The target is FlaF, a flagellar protein from Hyphomicrobiales. Its binding site is a mostly helical surface that mixes hydrophobic side chains with charged ones, many of them acidic.

Target sequence: MYQNRYEEIVESSSKTERENEGLALDRSIEMMEKAQETGMASPEAIEAQFFINRLWMFFLEDLSSPTNALPEQIRADVISIGIWILREVEQIRQGQSADFLGVIEVSRAIREGLR

The binder is a nanobody (VHH), with this starting sequence: EVQLVESGGGLVQPGGSLRLSCAASGRTGGLLAMAWYRQAPGKGRELVAGILLGVRTKYADSVKGRFTISRDNAKNTLYLQMNSLRPEDTAVYYCAAQSVSYASSFGYAPENMHYWGQGTLVTVSS

Backbone model:
């Protein structure tokens, strides 16, 4: 009884973390899509930029942790993509990139890979 | 640095099939997208199919339902399965890849691709 419950708790906690990461990606996509409607100078676009920056800073810290459960090659690949996302969002903030469309498509691909 | 080498082109009759392969080597972990392009005589280079992060696919309307793009991440190899081939599919087919390292918008315009293979000729003729 306790052994199965303990393993169930550990497995459930890990599953909840993956679900929360997926929901956070979904929210980032929704915010970027809203920003595309309201305009790149809008408060919604500024909010999206900050949310995505904080989200990917958290993801990169977790992916760099020695306790992260993902295989090393997958972690390195997602880290590289995360760095790209942060660079692109910075380009948007500086007015060097015109829109969120590329970040949206990449975020969707990452979201699909989490399933 | 990434190098792309295509193979699998050749002569095939209308209605036939071919499978193209593109072996990627070098620092392939930083690839955002891979794609197949083709260039028919006297025409510009056009997208045939693309795959983003090994997951999201896109096809030119002229090949939907006949061609399938896929990527084997373990082998770093991109495939194009071409079925129900037609004479208008005759072209040099190119493999291309877009790197995450360059600060640019994502897209399948040829100028967004950072690495190109040498091309492989596909001829569909009786």
């Amino acid at each position: 009884m306790y052994q199965n419950r303990y393993e169930e708790i550990v497995e459930s906690s890990s599953k909840t973390e993956r679900e929360n990461e997926g929901l956070a990606l979904d929210r980032s996509i929704e915010m970027m899509e809203k920003a595309q409607e309201t305009g790149m100078a809008s408060p919604e676009a500024i909010e999206a930029q900050f949310f995505i920056n904080r989200l990917w800073m958290f993801f990169l810290e977790d992916l760099s942790s020695p306790t992260n459960a993902l295989p090393e090659q997958i972690r390195a690949d997602v880290i590289s993509i995360g760095i790209w996302i942060l660079r692109e969002v910075e380009q948007i903030r500086q007015g060097q990139s015109a829109d969120f469309l590329g970040v949206i498509e990449v975020s969707r691909a990452i979201r699909e890979g989490l399933r | 640095e990434v190098q792309l080498v295509e193979s699998g082109g050749g002569l095939v009759q209308p209605g036939g099939s071919l499978r193209l392969s593109c072996a990627a080597s070098g620092r392939t972990g930083g690839l955002l997208a891979m794609a197949w392009y083709r260039q028919a005589p006297g025409k510009g280079r056009e997208l045939v199919a693309g795959i983003l992060l090994g997951v999201r696919t896109k096809y030119a309307d002229s090949v939907k339902g006949r061609f399938t793009i896929s990527r084997d991440n373990a082998k770093n190899t991109l495939y194009l399965q071409m079925n129900s081939l037609r004479p208008e599919d005759t072209a040099v087919y190119y493999c291309a890849a877009q790197s995450v390292s360059y600060a640019s918008s994502f897209g399948y315009a040829p100028e967004n691709m950072h690495y190109w293979g040498q091309g492989t000729l596909v001829t569909v003729s009786s």

All structures and binding effects here, however plausible, are computed rather than measured. Numbering runs sequentially along each chain and follows no antibody scheme.

At the start, the binder's Leu32 (CDR1), Leu52 and Leu53 (CDR2) together cover target Ile81, Val106 and Ala109. Binder Arg56 pairs with target Glu105 and Glu112, and in CDR3, Val100 rests on target Ser80 and Trp84. Each candidate is compared with the baseline, the best design so far.

If Lys58Tyr were adopted, would it be worth keeping?

Result: No, predicted binding declines. Lys58, in CDR2, has no lasting contact with the target, and the tyrosine variant cannot be placed reliably, so the contacts do not explain the decline.

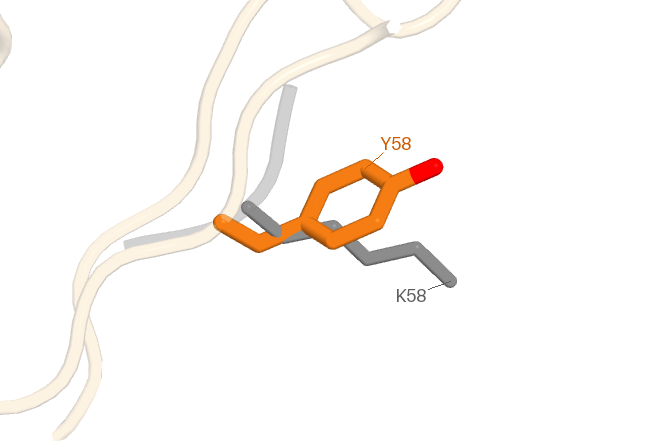
Lys58Tyr, with the old side chain gray and the new one orange; target residues, blue in these close-ups, are too distant to appear. Throughout, dashed lines are the polar contacts of just the one model drawn; only those that persist from model to model count as bonds in the text.

Should the Thr28Ile/Tyr108Trp variant bind worse than the baseline?

Result: No, it is predicted to bind better, and becomes the baseline. Neither position, in CDR1 and CDR3 respectively, holds a steady contact before or after. Elsewhere, binder Ser104 gains a backbone hydrogen bond to target Trp84, and binder Ser105 gains hydrogen bonds to target Glu88 and Ser97. The mutations may help by settling the loops, though neither can be credited alone.

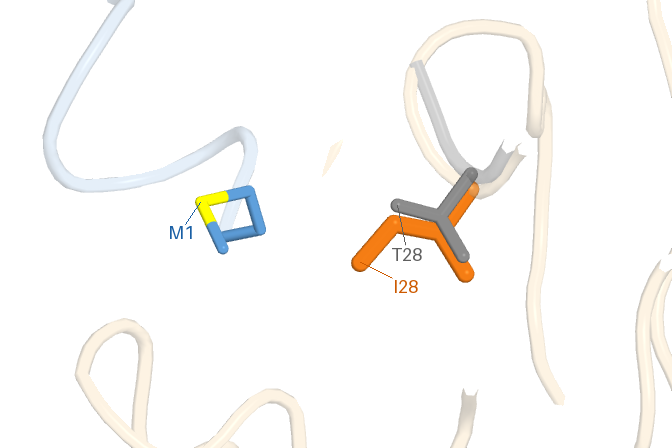
Thr28Ile, with target Met1.

Does Arg56Pro/Val100Leu tend to improve or spoil binding?

Result: It is predicted to spoil it badly. Proline gives up the arginine's salt bridges to target Glu105 and Glu112. Leu100 still lies against target Ser80, Ile81 and Trp84, but loses the backbone hydrogen bond to target Arg87. The binder shifts, bringing its Trp108 onto target Glu105 and breaking the hydrogen bonds of its Ser104 and Ser105. The lost charge pairing is a likely contributor, but is not tested alone.

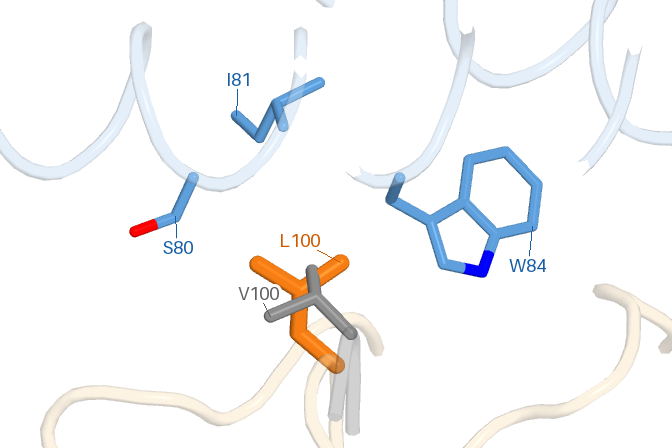
Val100Leu, with target Ser80, Ile81 and Trp84.

How would you characterise the impact of Gly29Arg/Leu53Val on the bound state?

Result: The modelled complex is strongly destabilised. In the baseline, binder Gly29 grazes target Asp77, while Leu53 nestles against target Ile81, Ala109 and Ile110. The variant has no dependable placement. Valine may be too short for that hydrophobic patch, or arginine may disturb CDR1.

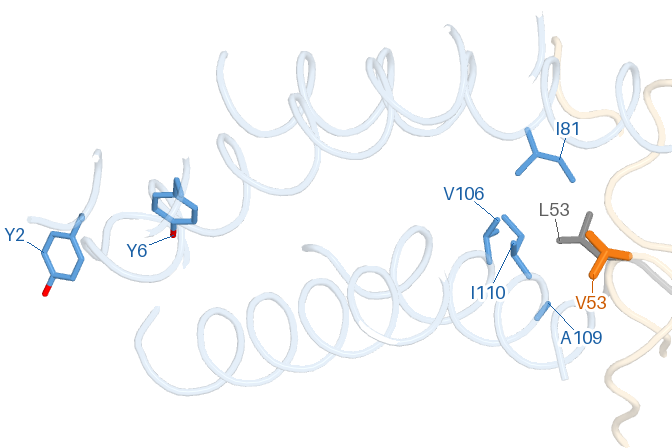
Leu53Val, with target residues including Ile81, Ala109 and Ile110.

Would Leu53Phe be worth keeping for binding purposes?

Result: No, predicted binding falls sharply, and no clear binding arrangement emerges. Phenylalanine is hydrophobic like leucine, but larger and more rigid, which suggests that the patch around target Ile81 and Ala109 selects for shape as well.

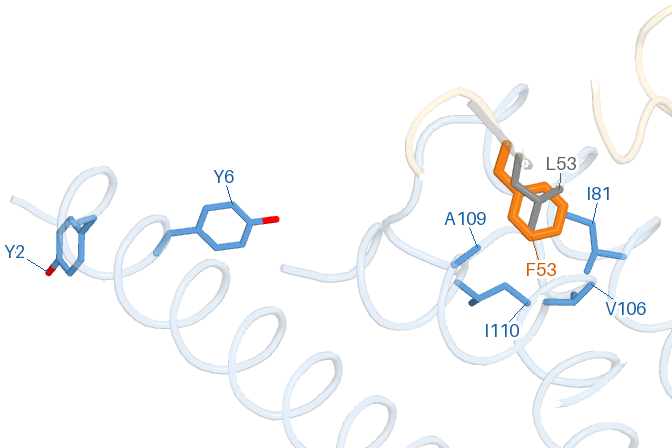
Leu53Phe, with target residues including Ile81, Val106 and Ala109.

May we expect Gly30Asp/Gly54Glu to bind worse than the baseline?

Result: Yes, far worse in the prediction. Neither glycine, in CDR1 or CDR2, touches the target consistently, and the variant's position is uncertain. The loops may need glycine's backbone freedom, or the acidic site may repel the added negative charges.

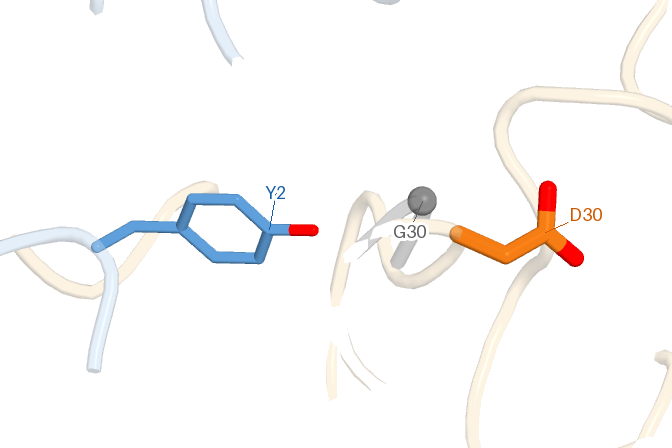
Gly30Asp, laid onto the earlier design's pose, with target Tyr2.

Is Ser101Lys/Tyr102Phe likely to improve binding or spoil it?

Result: It is expected to spoil it severely. Both original CDR3 residues brush target Arg87, and Tyr102 also skims target Trp84. The variant finds no convincing fit. Lysine could be repelled by that arginine, but its effect cannot be separated from the loss of the tyrosine hydroxyl.

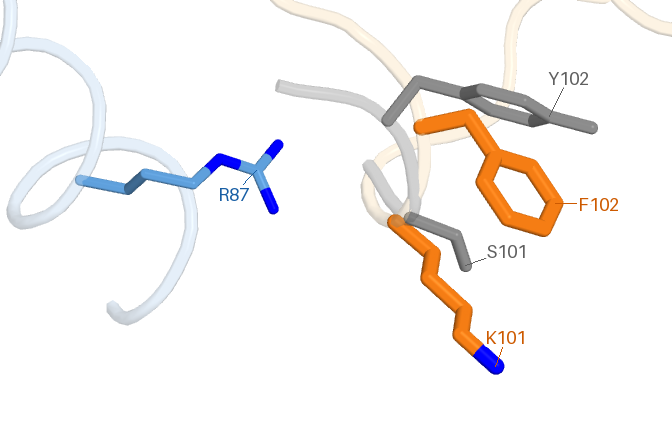
Ser101Lys/Tyr102Phe, with target Arg87.

What does Tyr102Ala/Phe106Tyr do to the bound state?

Result: It greatly destabilises the computed complex, leaving no trustworthy pose. Binder Phe106, in CDR3, sits against target Trp84, Gly102, Glu105 and Val106, where an added hydroxyl may be hard to accommodate. Alanine meanwhile removes a ring that may support the loop.

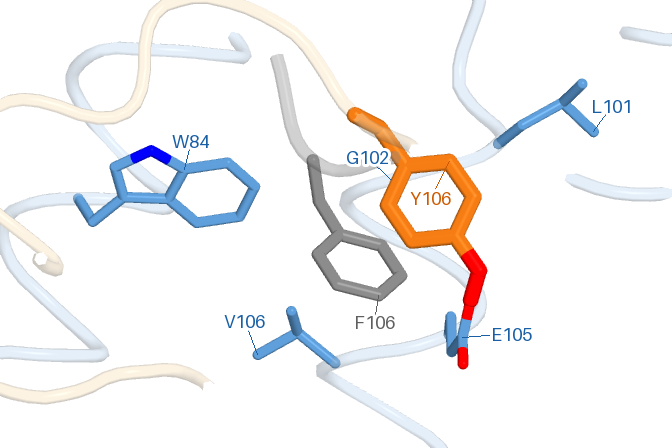
Phe106Tyr, with target Trp84, Leu101, Gly102, Glu105 and Val106.

If Gly54Glu/Val100Tyr were adopted, would it earn its place?

Result: No, predicted binding drops steeply, and the binder cannot be positioned with confidence. Tyrosine puts a large ring where compact valine meets target Ser80, Ile81 and Trp84, while glutamate again adds negative charge to CDR2. Either could contribute.

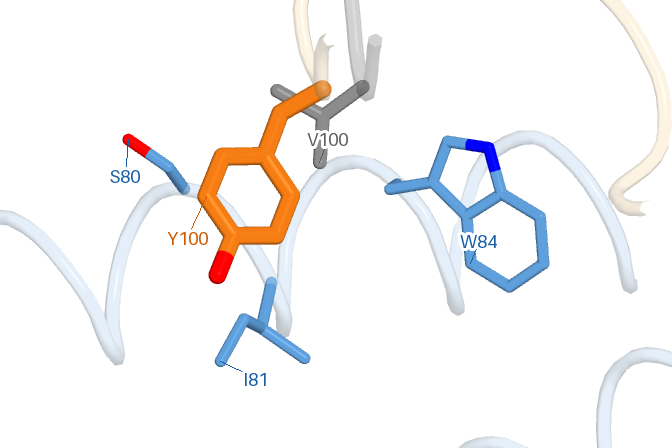
Val100Tyr, with target Ser80, Ile81 and Trp84.

Should Gly54Asn/Phe106Trp bind worse than the baseline?

Result: Yes, it is predicted to bind far worse, with no settled pose. Tryptophan may be too bulky for the phenylalanine's place beside target Trp84. Asparagine is neutral, so if replacing binder Gly54 hurts here, lost flexibility or crowding is a likelier reason than charge.

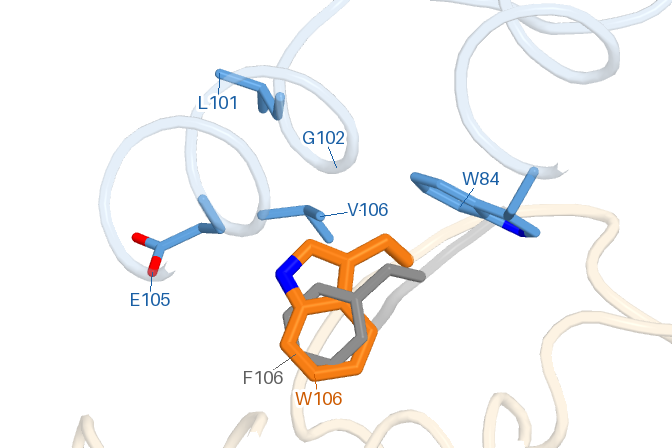
Phe106Trp, with target residues including Trp84, Glu105 and Val106.

Does Val100Tyr on its own tend to improve or spoil binding?

Result: It tends to spoil predicted binding. Tyrosine keeps the contacts with target Ser80, Ile81 and Trp84, but the backbone hydrogen bond to target Arg87 disappears, as in the leucine variant. A larger side chain may displace the CDR3 backbone. The decline is milder than with Gly54Glu included, suggesting that the glutamate carries its own cost.

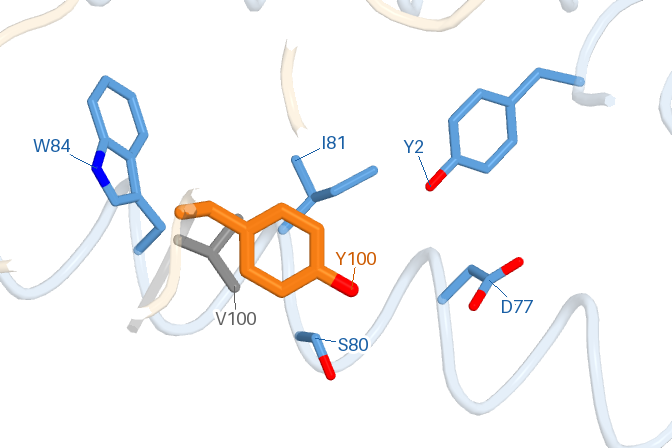
Val100Tyr, with target Tyr2, Asp77, Ser80, Ile81 and Trp84.

How would you characterise the impact of Lys58Tyr on the bound state of the present baseline?

Result: The modelled complex is stabilised, and this candidate becomes the baseline. Where lysine has no steady partner, Tyr58 forms a hydrogen bond to target Glu105, which binder Arg56 also engages. The same mutation is unfavourable in the starting design, so its value depends on Thr28Ile/Tyr108Trp, which may hold the binder where the tyrosine can reach.

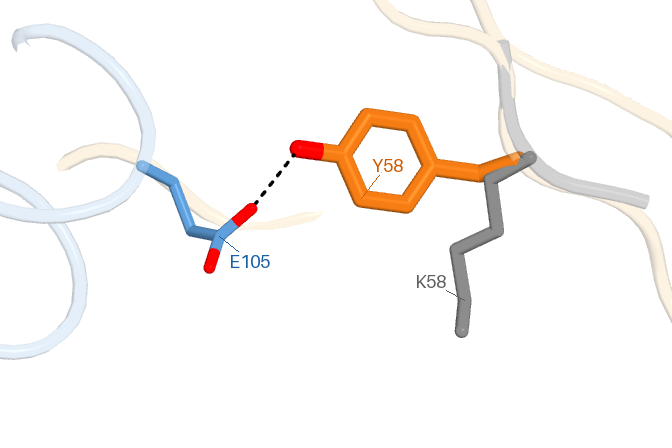
Lys58Tyr, with target Glu105.

Would Tyr102Trp be worth adopting?

Result: No, predicted binding declines greatly. The binder's tyrosine lightly touches target Trp84 and Arg87, while tryptophan only grazes Trp84. So small a change in contacts does not explain so large a loss.

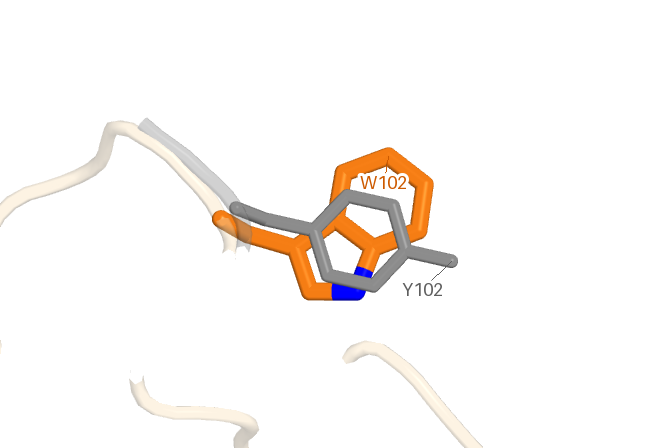
Tyr102Trp, with no target residue near enough to be drawn.

Should we expect the Val55Asn variant to bind worse than the baseline?

Result: Yes, computed binding is far worse, and the pose is unresolved. Val55, in CDR2, leans on target Glu112. A polar residue might seem a natural partner for glutamate, but valine probably uses the nonpolar stem of that side chain, which would suit asparagine less well.

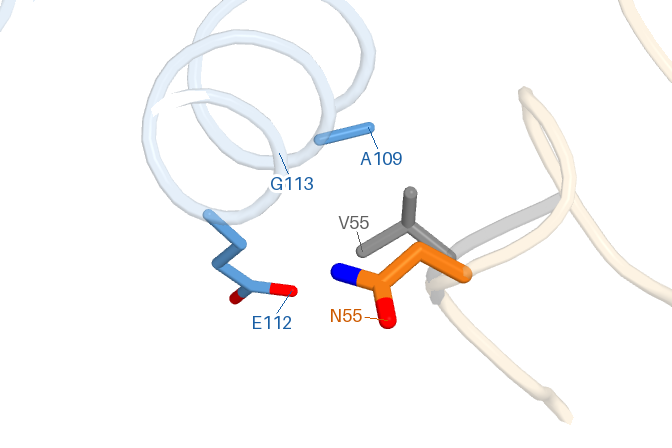
Val55Asn, laid onto the earlier design's pose, with target Ala109, Glu112 and Gly113.

Would you say Gly29Lys improves or spoils binding?

Result: It is predicted to spoil it badly. Binder Gly29 lies at the edge of target Asp77, so a salt bridge seems possible, yet no reliable complex forms. Together with the earlier arginine variant, this suggests that CDR1 has little tolerance for a long side chain here.

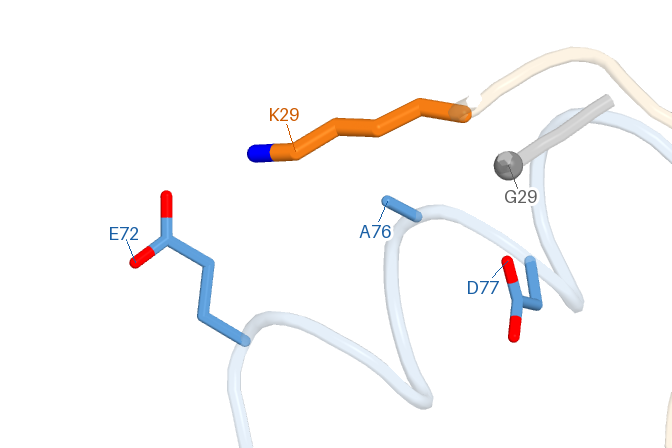
Gly29Lys, with target Glu72, Ala76 and Asp77.

How does Gly29Glu/Tyr102Phe affect the bound state?

Result: The modelled complex is destabilised. Binder Glu29 makes only glancing contact with target Gln73 and Asp77, and binder Phe102 keeps the light touch on target Trp84 and Arg87. The lost hydroxyl may matter. So may the lost glycine, since candidates with either charge at position 29 fare worse.

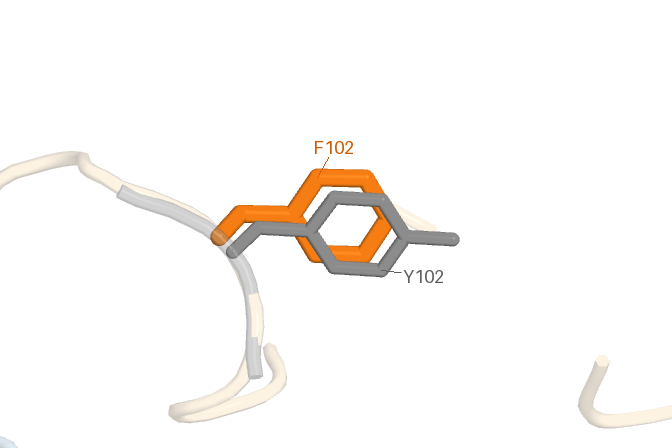
Tyr102Phe, with no target residue close enough to appear.

The best design overall is Thr28Ile/Lys58Tyr/Tyr108Trp. It is predicted to bind far better than the starting nanobody, with moderate confidence in the modelled interface.

Final sequence: EVQLVESGGGLVQPGGSLRLSCAASGRIGGLLAMAWYRQAPGKGRELVAGILLGVRTYYADSVKGRFTISRDNAKNTLYLQMNSLRPEDTAVYYCAAQSVSYASSFGWAPENMHYWGQGTLVTVSS

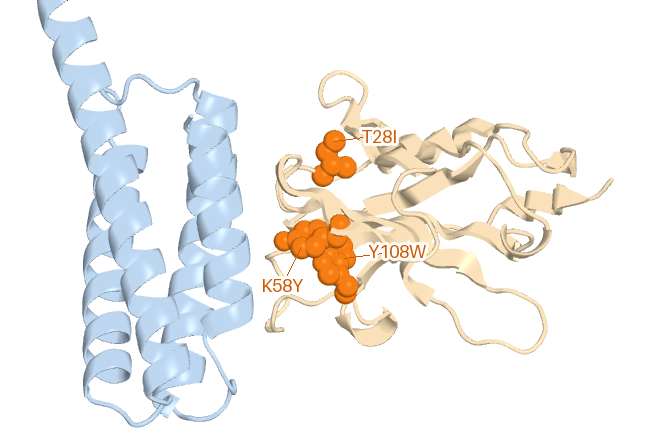
The whole final complex, with the target pale blue, the binder pale orange and the side chains that differ from the start as orange spheres.

Against FlaF, the predictions favour a closely fitted hydrophobic centre. Binder Leu32, Leu52 and Leu53 cover the surface formed by target Ile81, Trp84, Val106 and Ala109, while compact Val100 and aromatic Phe106 both meet target Trp84. Around that centre, they favour nonpolar Val55 against target Glu112 and polar partners for the glutamates: positively charged Arg56 for target Glu105 and Glu112, Tyr58 for target Glu105, and Ser105 for target Glu88. Backbone hydrogen bonds link binder Val100 to target Arg87 and binder Ser104 to target Trp84. The binder's Ile28 and Trp108 are best kept together, since Tyr58 is predicted to help only in their presence.

The predictions argue against enlarging binder Leu53, Val100 or Tyr102, making Val55 polar, or giving Gly29 a long charged side chain. They also caution against replacing binder Gly30, Gly54, Arg56, Ser101 or Phe106, although that evidence comes only from paired mutations.